The target is XapR, a bacterial DNA-binding transcriptional activator, and the binder is a 118-residue nanobody. Every structure and binding effect here is a computed estimate that experiments would have to confirm.

Target sequence: MERVHRIDLKLLRYFLAVAEELHFGRAAARLNMSQPPLSIHVKELENQLGTPLFVRHSRSVALTHAGKILMEESRRLLFSANQAFAARGTDRTR

Starting nanobody: QVQLVESGGGLVQAGGSLRLSCAASRSIGSILLMGWYRQAPGKQRELVADITTDGSTRYADSVKGRFTIARDNAKNTAYLQMNSLKPEDTAVYYCNALPRSSTFSFLWGQGTQVTVSS

Both chains are numbered sequentially, so nanobody positions follow no antibody numbering scheme. The site on the target takes in a loop from G50 to L53, short strand segments at V55 and L63, and a helix carrying H65, A66, I69 and L70. At the start, the nanobody's CDR2 gathers around H65, CDR1 lies against the helix, CDR3 touches both helix and loop, and framework residues cover the loop. Each mutant makes one replacement in the parent, meaning the best design so far.

The binder's D50, in CDR2, hydrogen-bonds to the target's H65 and packs against it, so what does D50->T do to affinity? It sharply reduces predicted affinity, and the mutant has no reliable docked position. Threonine is shorter and uncharged, and probably cannot stand in for a carboxylate beside the histidine ring.

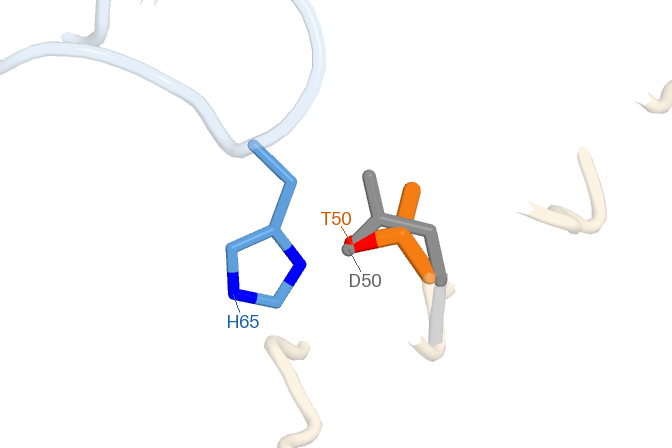
D50->T laid onto the parent's pose near H65, with the old side chain gray, the new one orange and target residues blue. The close-ups each come from a single predicted structure, whose polar contacts are dashed; a bond that most other predictions lack is treated as absent in the text.

If we swap in F106->L, where the CDR3 phenylalanine rests on the target's T51, does the binder hold on any differently? Yes, it is predicted to lose much of its hold, and no convincing complex emerges. Leucine is still hydrophobic, but may fill this space less well than a flat ring.

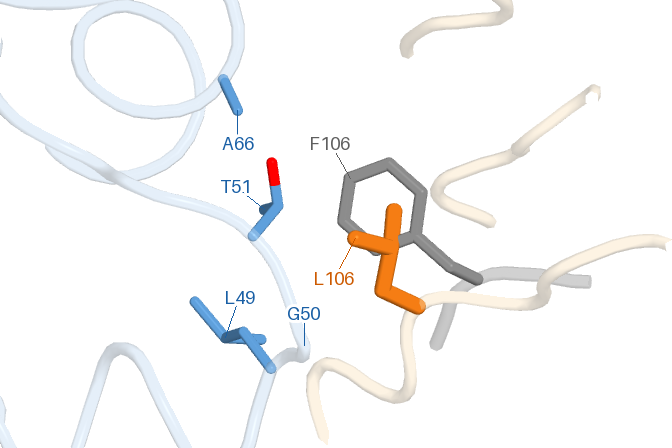
F106->L beside the target's L49, G50, T51 and A66.

Also in CDR3, F104 leans on the target's L70. Is binding preserved, improved or reduced following F104->S? It is greatly reduced in the prediction, with no settled binding mode. A small polar serine presumably leaves the helix's hydrophobic face uncovered.

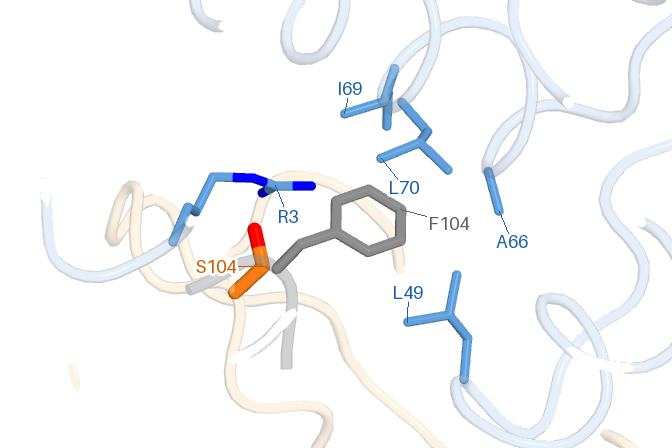
F104->S laid onto the parent's pose, with the target's R3, L49, A66, I69 and L70.

Would I51->G, at a CDR2 residue that only grazes the target's H65, hurt the binder's grip? No, predicted binding holds about steady. Glycine grazes H65 too, suggesting that this side chain adds little to the interface.

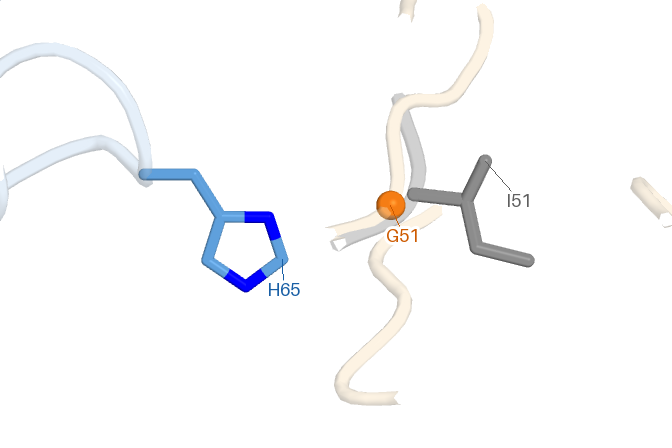
I51->G near the target's H65.

Were the binder to carry D50->H, changing the aspartate that bonds to the target's H65, how would it fare against the parent? Likely far worse, since the modelled mutant finds no dependable placement. Histidine can form hydrogen bonds, but it is bulkier and lacks the negative charge, and either difference could spoil the pairing.

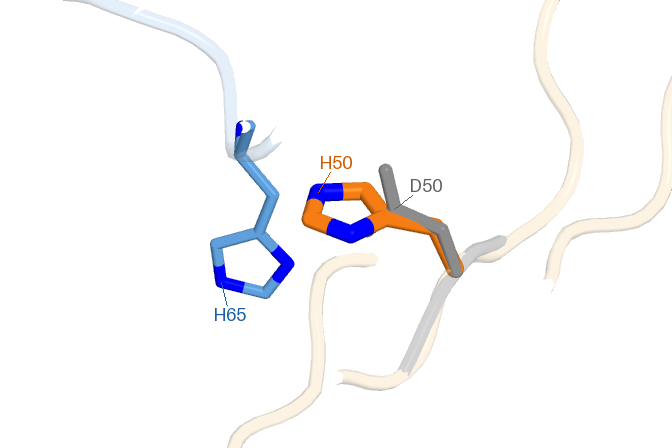
D50->H laid onto the parent's pose, next to the target's H65.

R58 in CDR2 hydrogen-bonds to the backbone of the target's L63 and packs against H65. What does R58->I do to affinity? It raises predicted affinity, and this mutant becomes the parent. Isoleucine gives up the hydrogen bond but lies against both T64 and H65 of the target. A compact, branched side chain seems to fit here better than a long, flexible, charged one.

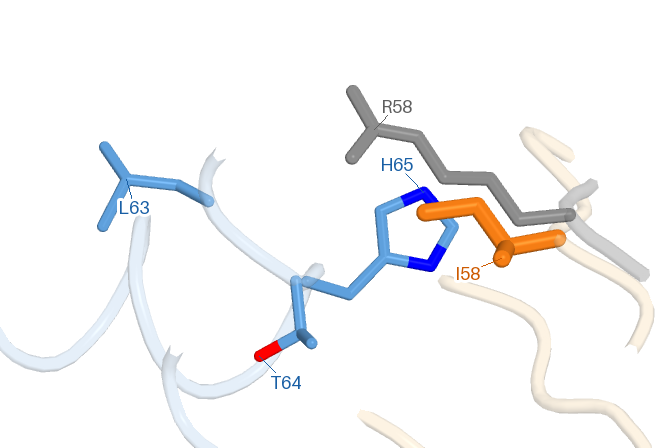
R58->I with the target's L63, T64 and H65.

The binder's L33, in CDR1, touches the target's H65, A66 and I69, so what does L33->V do to affinity? Computed affinity rises, and the replacement is carried forward alongside I58. Valine touches only H65, and the nanobody shifts on the target. Its Y37 now meets the target's P52, while its Q44 hydrogen-bonds to the target's R56 and its E46 packs there. Binder L32 leaves I69, Y37 loses its bond to T51, and W108 leaves G50. The gain may come from the smaller residue letting the whole binder reseat.

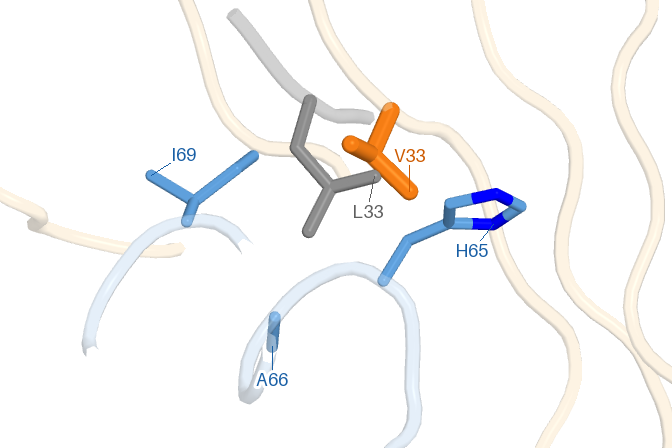
L33->V facing the target's H65, A66 and I69.

If we swap in S102->F, at a CDR3 position with no lasting target contact, does the hold change? Not really; the prediction is much as before. The phenylalanine finds no steady partner either, so its extra hydrophobic surface apparently goes unused.

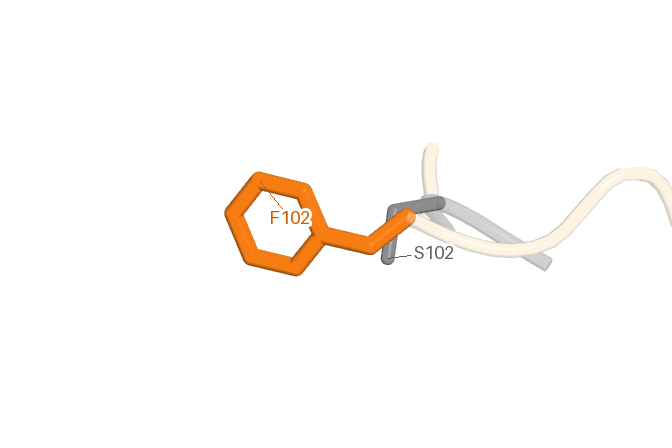
S102->F, with no target residue close enough to draw.

S56 in the binder's CDR2 makes another hydrogen bond to the target's H65. Is binding preserved, improved or reduced following S56->L? Predicted binding is reduced. Leucine only brushes H65 and has no hydroxyl, so the missing hydrogen bond is the likely cost.

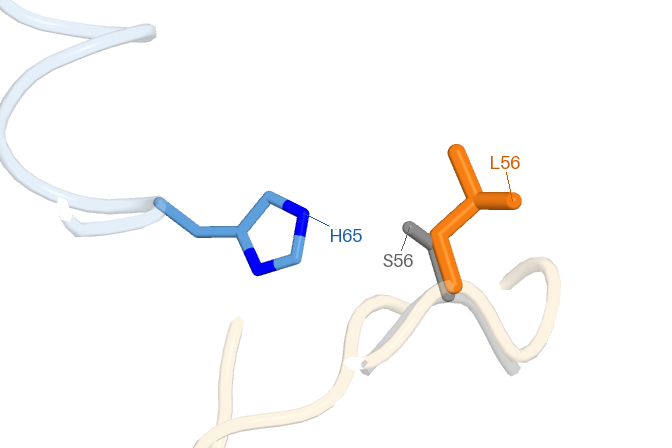
S56->L beside the target's H65.

In this parent, the binder's D50 packs on the target's H65 and bonds to both its side chain and its backbone. Would D50->S hurt the grip? Yes, it is expected to weaken binding severely, leaving no trustworthy pose. Together with threonine and histidine, serine suggests that polarity alone is not enough and that aspartate's charge and shape matter.

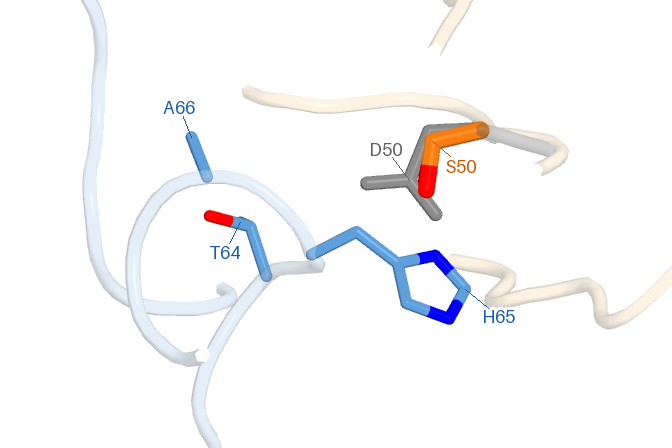
D50->S laid onto the parent's pose, with the target's T64, H65 and A66.

Were the binder to carry S102->Y, at the CDR3 serine that stays clear of the target, how would it fare? Likely on par with the parent. Tyrosine makes no lasting contact, just like phenylalanine, which suggests that this position lies outside the interface.

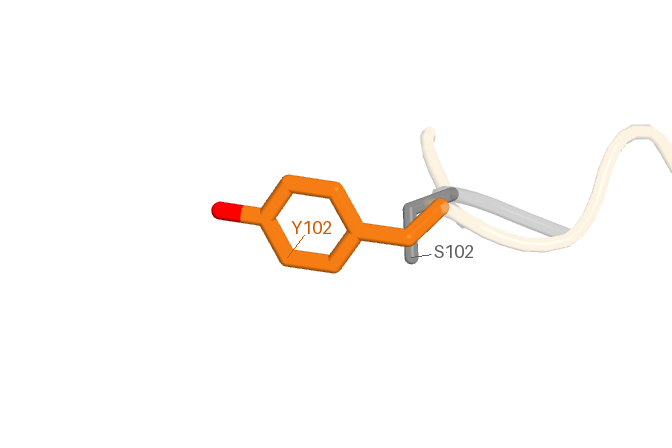
S102->Y, with no target residue near enough to show.

What does I58->M do to affinity, given that the binder's isoleucine sits against the target's T64 and H65? It lowers predicted affinity steeply, and the mutant does not dock convincingly. Hydrophobicity alone seems insufficient: methionine, like the original arginine, is long and flexible and may lack isoleucine's snug fit. That does not explain why the drop is so large.

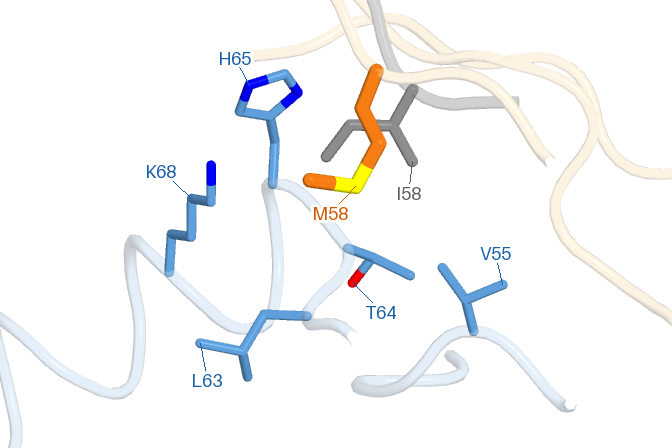
I58->M among the target's V55, L63, T64, H65 and K68.

The binder's I51 still only skims the target's H65, so what does I51->E do to affinity? It leaves predicted affinity about where it was. Glutamate skims H65 as well, and binder L32 regains contact with the target's I69 without a clear benefit. The new charge probably points away from the interface.

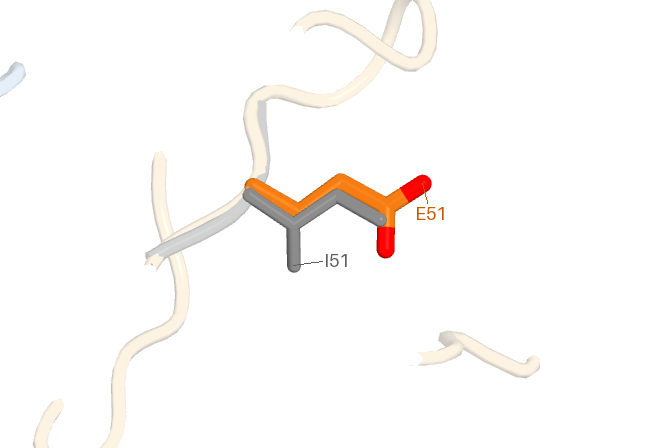
I51->E, with no target residue within drawing range.

In the shifted pose, the binder's F106 rests on both T51 and A66 of the target. If we swap in F106->L here, is the hold any different? Yes, the modelled hold is weaker, though this time a pose survives. Leucine keeps T51 but loses A66. Elsewhere, binder L32 meets the target's I69 and binder D61 bonds to and packs on its H57, while binder E46 leaves its R56. Leucine again looks like a poor substitute for the ring.

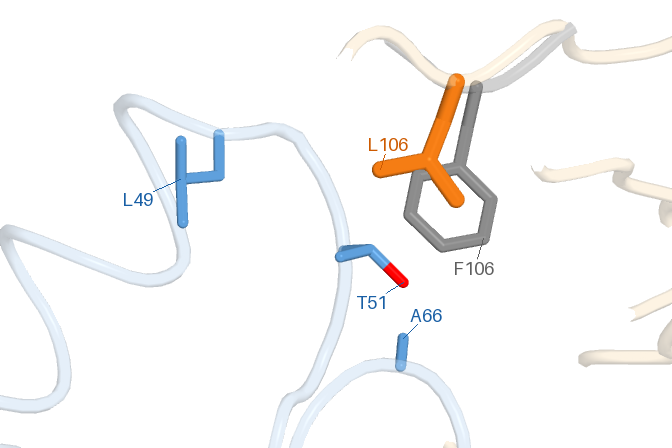
F106->L with the target's L49, T51 and A66.

Is binding preserved, improved or reduced following I51->T, at the binder residue that lightly touches the target's H65? It is predicted to be preserved, with the same faint contact. Glycine, glutamate and threonine all perform like isoleucine, so the target appears indifferent to this side chain.

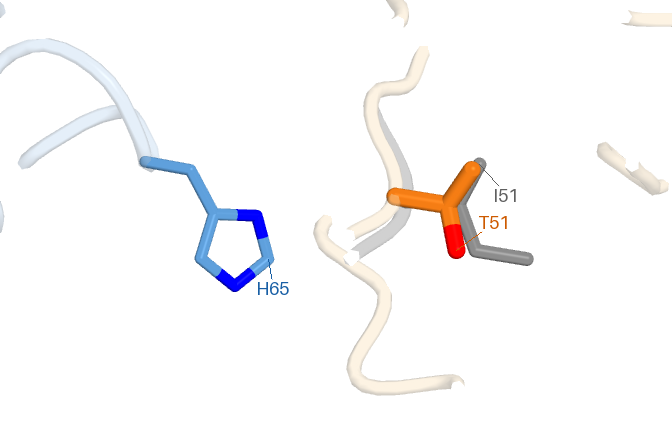
I51->T near the target's H65.

Would F106->G, removing the binder's ring from the target's T51 and A66, hurt the grip? No, it is predicted to improve it, and the replacement is kept. G106 forms a backbone-to-backbone hydrogen bond with the target's L49. Binder N96 gains bonds to the target's T51 and G50 backbone, and binder L47 trades T64 for V55, while the Q44 and E46 contacts with the target's R56 disappear. Having no side chain plausibly lets CDR3 close on the target's loop, whereas leucine neither matches the ring nor clears the way.

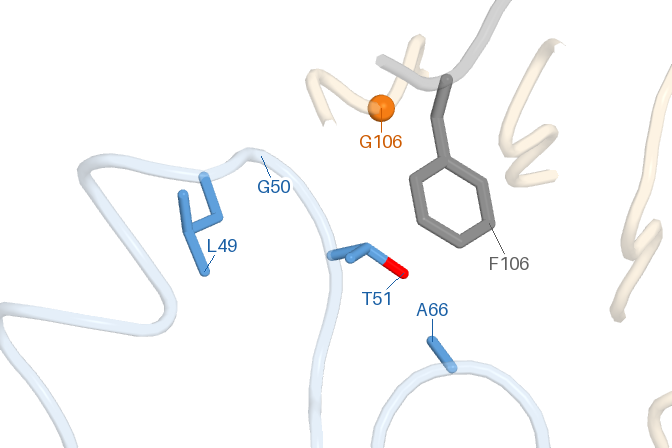
F106->G beside the target's L49, G50, T51 and A66.

The best design overall carries R58->I, L33->V and F106->G. It is predicted to bind far better than the starting nanobody, with a confidently modelled interface.

Final nanobody: QVQLVESGGGLVQAGGSLRLSCAASRSIGSILVMGWYRQAPGKQRELVADITTDGSTIYADSVKGRFTIARDNAKNTAYLQMNSLKPEDTAVYYCNALPRSSTFSGLWGQGTQVTVSS

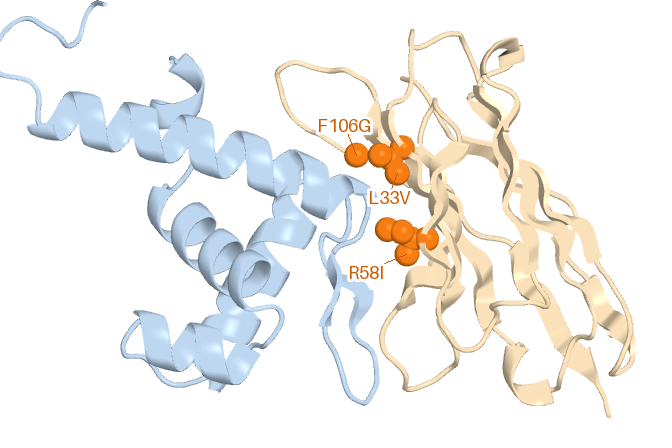
The whole final complex, with the target pale blue, the binder pale orange and the side chains that differ from the start as orange spheres.

The predictions favor a binder that surrounds the target's H65, with aspartate at 50 and serine at 56 for hydrogen bonds, and compact, branched valine at 33 and isoleucine at 58 for packing. They favor keeping F104, which finally covers the target's L49, A66, I69 and L70, and placing glycine at 106, where the backbone joins N96 and W108 in hydrogen-bonding to the target's L49 to T51 stretch. They argue against threonine, serine or histidine at 50, leucine at 56 or 106, methionine at 58 and serine at 104. Binder positions 51 and 102 tolerate every replacement tried but offer no predicted gain.